Biochemist: How does a small protein grip a site that mixes exposed strand backbone, greasy side chains and charged groups, when every polar atom it covers must give up water? The target is nitrogen regulatory protein P-II from Xanthomonadales, and the binder is an 86-residue minibinder.

Target: MKRITALLHAHRMSDIVHALEAAGERRLSVVQARGLLQAASAREQDYSVELGERVTQEIQLDVFCEDERVDTIIALIRQHGRTGQVNAGWIFTSSIDDVLLIDRADVPA

Starting binder: GREIHVFVDFEDGELLLLVHFYHPRRNEYYFVLRPVEAESREEARRKVEEFIELVEKFFEVNGLEDPEDREVLEEIIRRLRELASQ

Predicted complex (target, then binder):
């Protein structure tokens, strides 16, 4: 089981989620994240006020899937997340040991 | 639990630097991304040290100053240096 994490601008989120749902992927979550999505200049690194102005509120999309689905899901995120030549965001993956449904028929909720 | 991801990738003159972590008490994710160019592995290692300075300032500007925040920062720095030496 894999977790696919995309850090990206909010304006692309609706298109990406729609494409994932149309492809049958419903195991996803959306949270806010704070950070530096673009390179800071040397001046910005030296001055805390200027660096603080580059910190932005962005979106973290997490998708949980089987290993076989990873490439397909990454392709969908890239296709619908592209904004041309602007830094549109980053995708990385991590391993998940187990995914369990709370509402399993043999485990009362 | 502390969720920390660190990525250092250097291929074909392109260096990709990523730090991503979860702050449980703030219930927030934080990230620092820096794609840069480097002409050699020596230059790439120097750019990783510059990125460490950026991450340290990032902690400062976000007020991440508690002893637990310092532990996360030290772990990030260790991972960045370890990956840079590969």

Structural biologist: All the structures and binding outcomes here are predictions, with no measured affinities behind them. The binder's third strand pairs with the backbone of target R34 and L36. Its first two strands cover target W90 and F92, and its first helix lies against target L51 and V55. Each round alters the baseline, the best binder so far.

Biochemist: What comes of F to E at position 31, V to L at 32 and E to H at 60?

Structural biologist: The calculation strongly disfavors them. No reliable complex emerges. Binder F31, on the pairing strand, normally nestles among target L7, L36, L37 and E58, where a carboxylate would plausibly suffer from burial and repulsion, though the other substitutions may contribute.

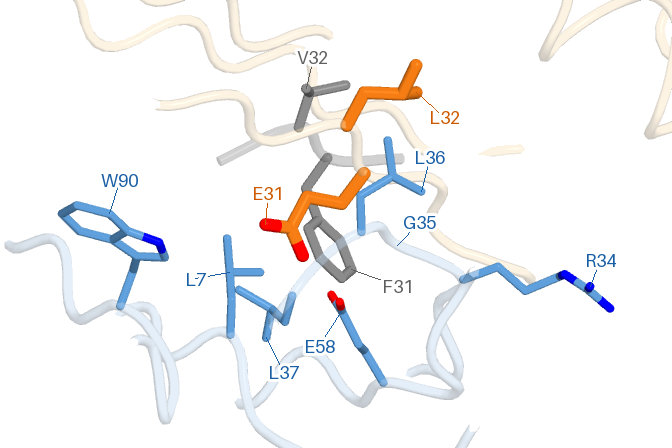
F to E at position 31 and V to L at 32, with old side chains gray, new ones orange, and target residues including L7, L36 and E58 blue. Here and below, any dashes link polar atoms that lie close in one sampled model; the text follows the consensus of the predictions, so the two can differ.

Biochemist: And P to Q at position 35?

Structural biologist: That is predicted to bind more tightly and becomes the baseline. Both residues only graze target W90, but binder L33 gains contact with target L7. Removing proline may let the third strand settle better.

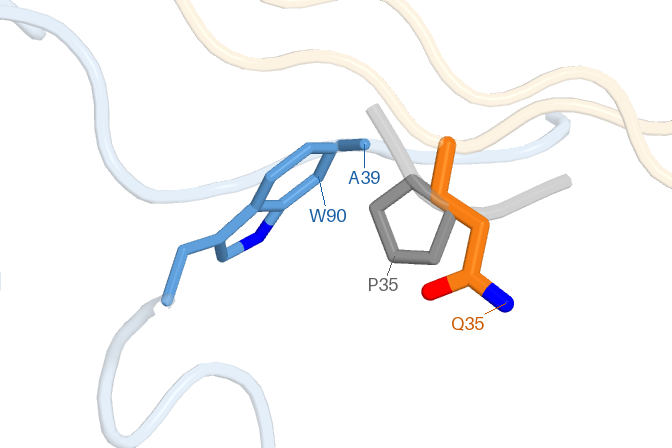
P to Q at position 35, beside target A39 and W90.

Biochemist: What about H to Q at position 20, Y to H at 30 and R to L at 34?

Structural biologist: Binding is much less likely, by the model, which cannot place the binder reliably. The second strand's H20 hydrogen-bonds to target Q60, binder Y30 rests on target R34, and binder R34 pairs with target E44. Disturbing any could matter.

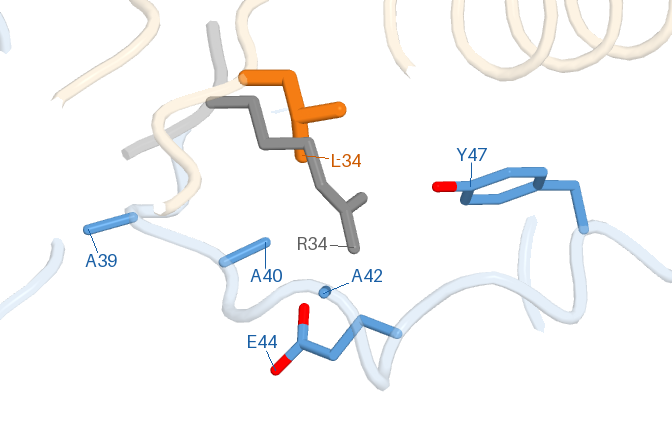
R to L at position 34, near target A39, A40 and E44.

Biochemist: How does L to K at position 54 fare?

Structural biologist: It is predicted to bind far more weakly. This helix leucine touches target L51, whereas lysine finds no lasting partner here, apparently surrendering a hydrophobic contact for nothing.

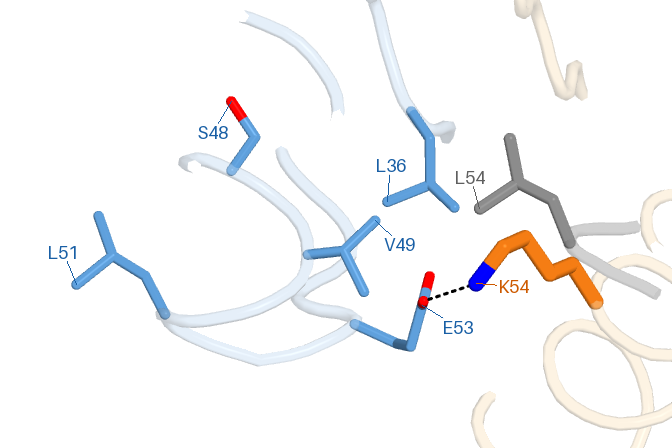
L to K at position 54, near target L36, L51 and E53.

Biochemist: Suppose L to K at position 54 comes with L to A at 33?

Structural biologist: The pair is disfavored, though less severely. Binder A33 keeps the backbone bond to target L36 but loses leucine's contacts with target L7 and L37. Binder K54 now hydrogen-bonds to the backbone of target L51, perhaps softening the loss.

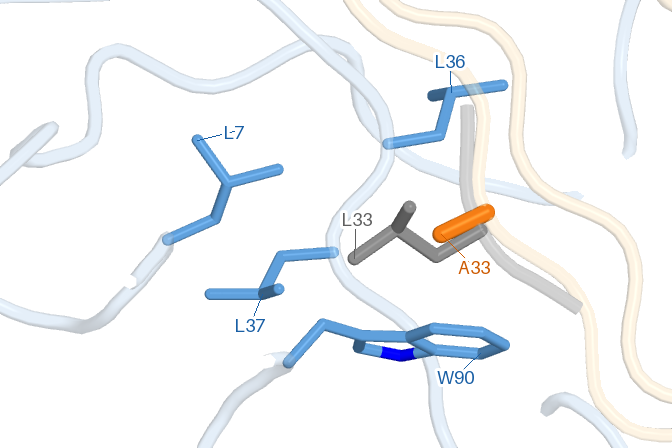
L to A at position 33, with target L7, L36, L37 and W90.

Biochemist: Next, Y to Q at position 29, L to F at 33 and V to R at 36?

Structural biologist: These third-strand substitutions are strongly disfavored, with no dependable binding geometry. Binder Y29 lies across target V31, A33 and Q60, a surface glutamine probably covers poorly, but its effect isn't isolated.

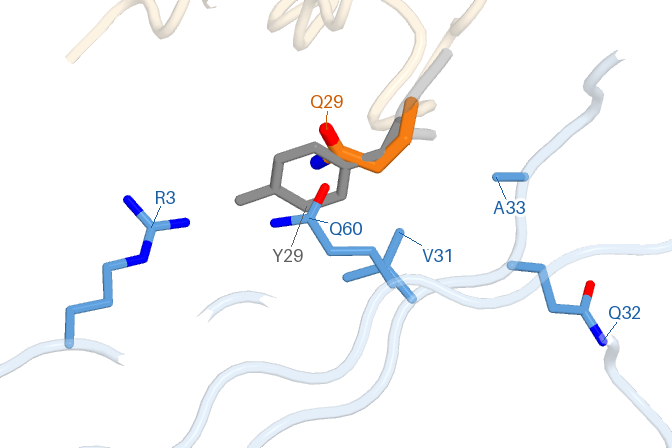
Y to Q at position 29, facing target R3, V31, A33 and Q60.

Biochemist: What of R to V at position 34 with L to K at 54?

Structural biologist: Predicted binding is far weaker. The binder's placement becomes uncertain, possibly because its salt bridge to target E44 and its leucine against target L51 disappear together.

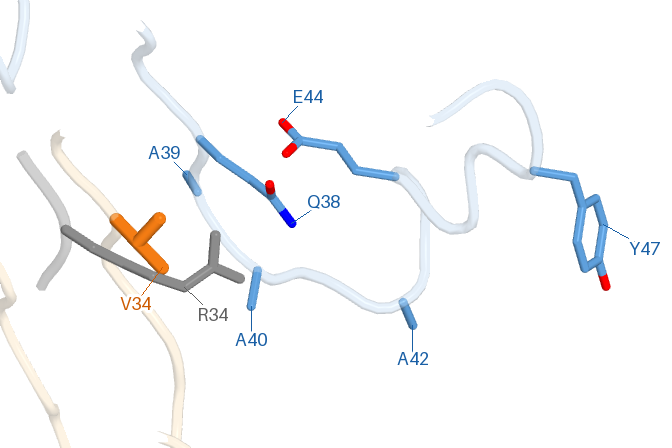
R to V at position 34, near target A39, A40 and E44.

Biochemist: And L to K at position 16, L to A at 33 and R to E at 34?

Structural biologist: The calculation favors these, and all three carry forward. Binder K16, on the second strand, still contacts target W90, and binder A33 adds a backbone bond to target A39. Position 34 trades its salt bridge with target E44 for one with R43 and hydrogen-bonds to the backbone of target A40. Binder F7 also reaches target F92. The strand seems to fit the target loop more closely, though no substitution earns sole credit.

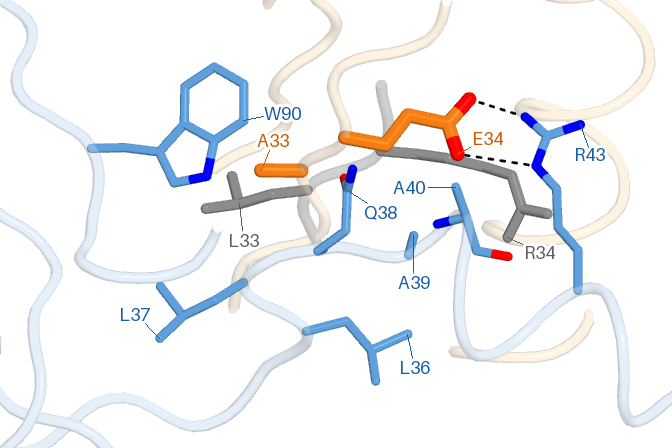
L to A at position 33 and R to E at 34, with target A39, A40, R43 and W90.

Biochemist: How about H to M at position 20 with F to Y at 31?

Structural biologist: That variant is much less likely to bind, by the model, and has no convincing docked arrangement. Methionine cannot reproduce histidine's hydrogen bond to target Q60, and tyrosine's hydroxyl may crowd the snug site around binder F31.

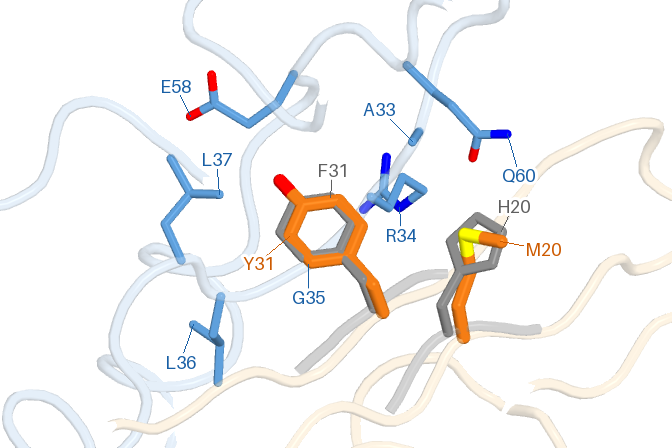
F to Y at position 31 and H to M at 20, near target L36, E58 and Q60.

Biochemist: F to E at position 31 with E to F at 34?

Structural biologist: It is strongly disfavored, again without a reliable complex. Both the ring against target L7 and the carboxylate engaging target A40 and R43 are gone, and either loss could be responsible.

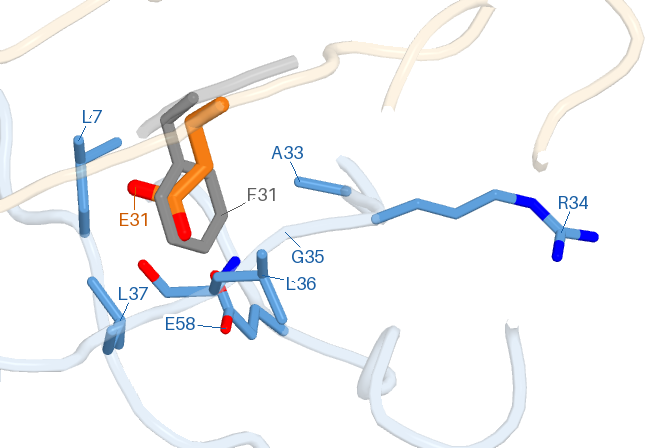
F to E at position 31, among target L7, L36, L37 and E58.

Biochemist: What follows from F to I at position 31, F to D at 51 and L to I at 54?

Structural biologist: Far weaker binding is predicted, with no trustworthy placement. Isoleucine is hydrophobic but may not fill the flat ring's space. The two helix substitutions confound that reading, since aspartate at 51 could unsettle the binder's own fold.

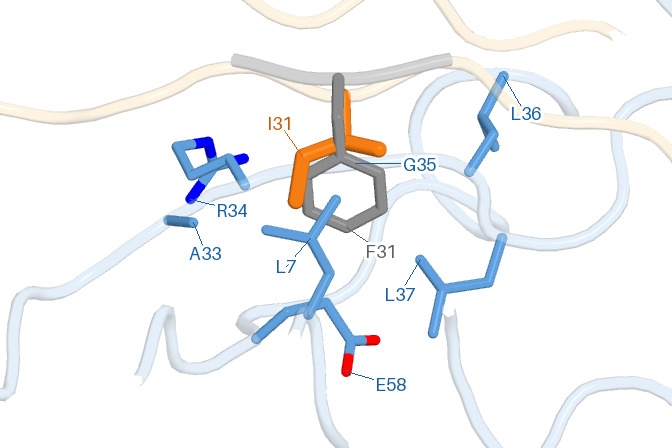
F to I at position 31, among target L7, G35, L36 and L37.

Biochemist: And Y to L at position 29, Y to P at 30 and K to Y at 57?

Structural biologist: The calculation heavily disfavors them and settles on no complex. Both binder tyrosines lie along target R34, where proline could distort the strand pairing. The helix's K57 only brushes target L51 beforehand.

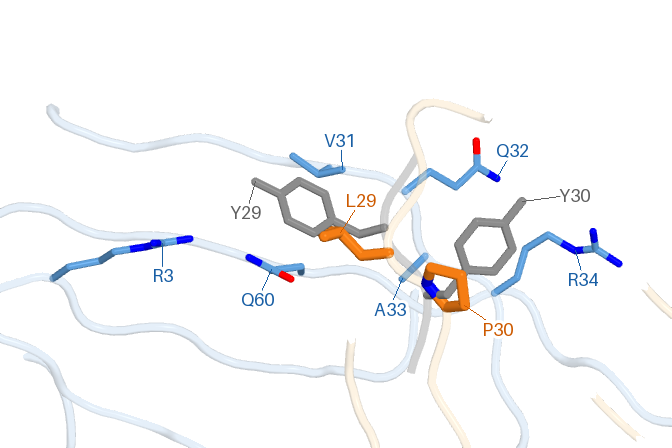
Y to L at position 29 and Y to P at 30, beside target V31, A33 and R34.

Biochemist: What does E to L at position 34 do alone?

Structural biologist: It is predicted to bind more weakly. Leucine still touches target A39 but loses the hydrogen bond to target A40 and the salt bridge to target R43, suggesting that glutamate's polar end is useful.

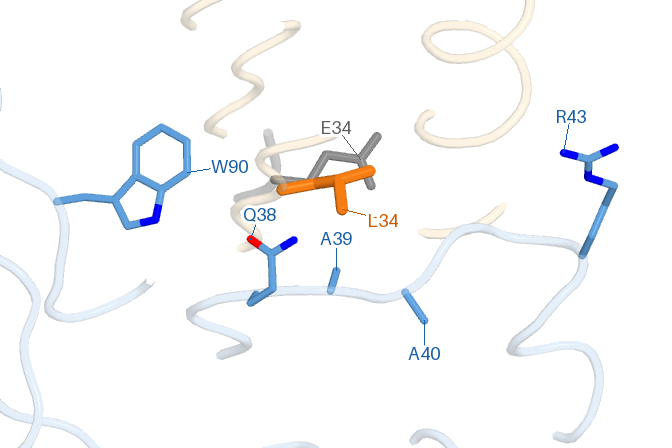
E to L at position 34, near target A39, A40 and R43.

Biochemist: How about L to K at position 54 with N to E at 62?

Structural biologist: This helix pair is favored and becomes the baseline. Binder E62 forms a salt bridge with target R34, which asparagine hardly reaches. Binder K54 keeps contact with target A39 but not L51, and the salt bridges from binder E34 and E50 to target R43 vanish. The new charge pair may outweigh those losses, but E62 is never tested alone.

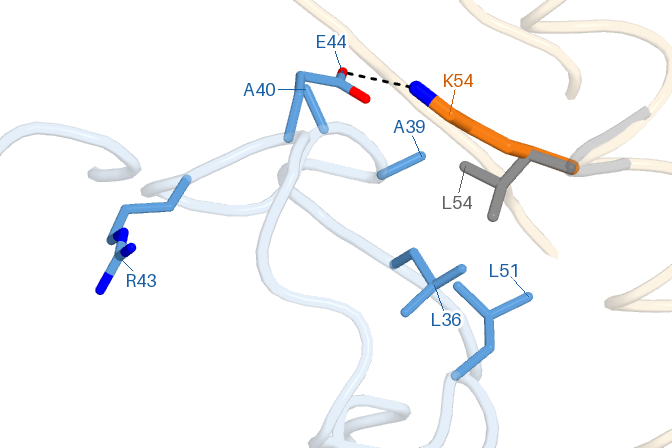
L to K at position 54, with target A39, R43 and L51.

Biochemist: Then A to I at position 33 with E to R at 34?

Structural biologist: By the model, binding becomes far less likely. Binder I33 keeps the backbone bond to target L36 but loses the one to A39, while binder R34 bonds to target Q38 instead of A40. The fit to that loop probably suffers.

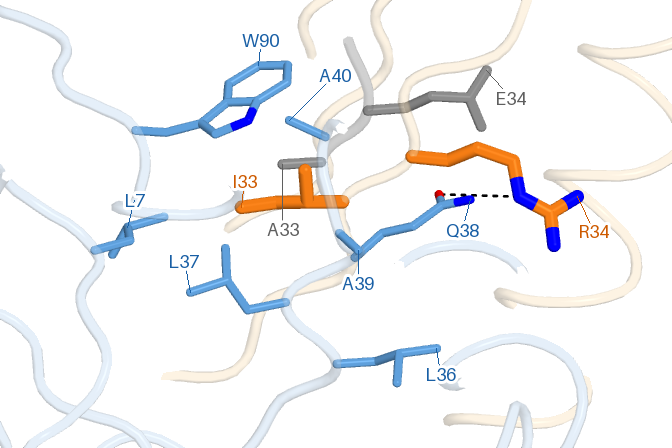
A to I at position 33 and E to R at 34, beside target L36, Q38, A39 and A40.

Biochemist: F to R at position 7, Y to W at 30 and E to D at 34?

Structural biologist: They are strongly disfavored, leaving no credible complex. Arginine puts charge on the first strand opposite target F92, tryptophan adds bulk beside target R34, and aspartate may fall short of target A40. These effects can't be separated.

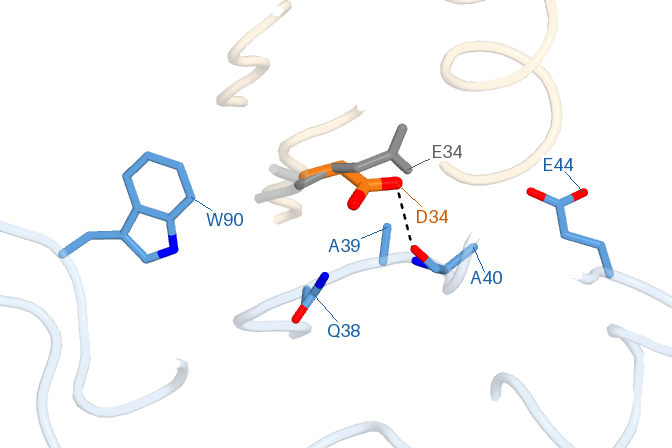
E to D at position 34, near target Q38, A39 and A40.

Biochemist: What about F to T at position 7 with E to F at 34?

Structural biologist: Much weaker binding is predicted, and the geometry is unresolved. Losing both aromatic contact with target F92 and the hydrogen bond to target A40 is a plausible cause.

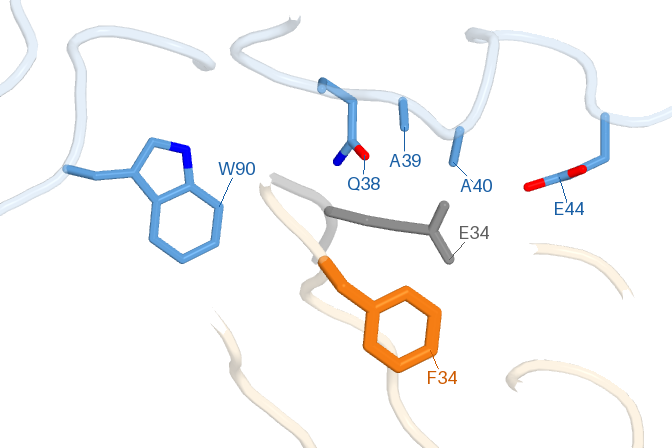
E to F at position 34, laid onto the earlier design's pose near target Q38, A39 and A40.

Biochemist: And F to V at position 7 with A to V at 33?

Structural biologist: The calculation strongly disfavors that. Binder V7 no longer holds target F92. Binder V33 gains contact with target L37, but hydrogen bonds to target Q38, A39 and A40 are lost, so extra bulk may displace the loop.

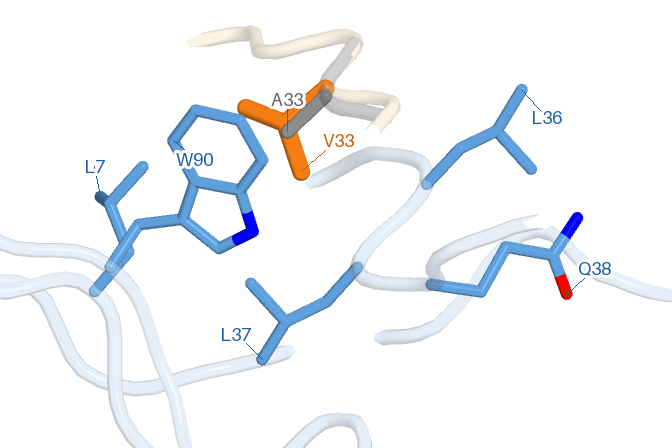
A to V at position 33, with target L36, L37, Q38 and W90.

Biochemist: What happens with Y to L at position 30 and Q to G at 35?

Structural biologist: It is predicted to bind far more weakly. Binder L30 still meets target R34, but binder G35 loses the backbone bond to target Q38 and most contact with W90. Binder E28 and E34 also lose hydrogen bonds, perhaps because the strand loosens.

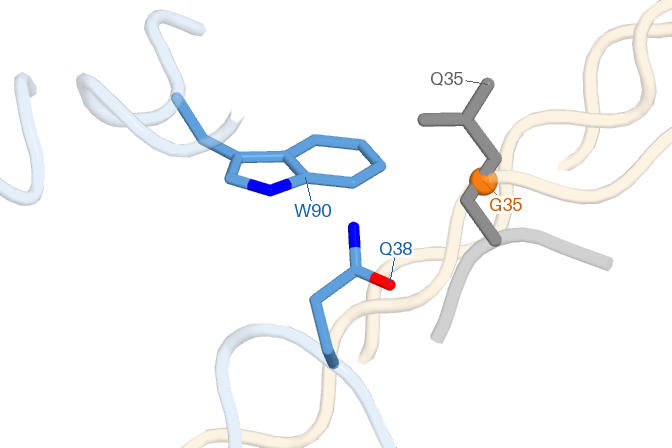
Q to G at position 35, beside target Q38 and W90.

Biochemist: Which design comes out best overall?

Structural biologist: The one carrying L to K at position 16, L to A at 33, R to E at 34, P to Q at 35, L to K at 54 and N to E at 62. It is predicted to bind far more tightly than the start, with a confidently modelled interface.

Final binder: GREIHVFVDFEDGELKLLVHFYHPRRNEYYFVAEQVEAESREEARRKVEEFIEKVEKFFEVEGLEDPEDREVLEEIIRRLRELASQ

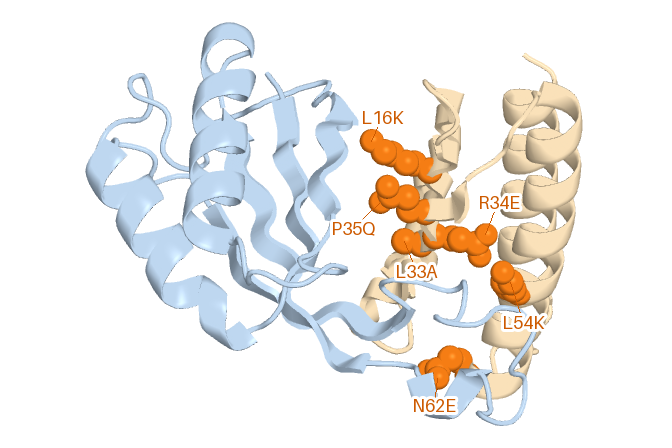
The final complex, with the target pale blue, the binder pale orange and side chains that differ from the start as orange spheres.

Biochemist: So what does this target want from a binder?

Structural biologist: The predictions favor a strand paired with target R34 and L36, with aromatic binder Y29 and F31 covering the neighboring surface. Further along, they favor a small A33, a hydrogen-bonding E34 and glutamine over proline at 35, following the target loop from Q38 to A40. Binder F7, L18 and H20 supply packing against target F92, with H20 also bonding to target Q60, and acidic E62 on the helix complements target R34.

They disfavor leucine at binder position 34, lysine at 54 without compensating changes, and combinations that replace the rings at 7, 29, 30 or 31, put branched residues in place of A33, or introduce proline or glycine into the pairing strand. Most of those substitutions come in groups, so the pattern is firmer than any one residue's share in it.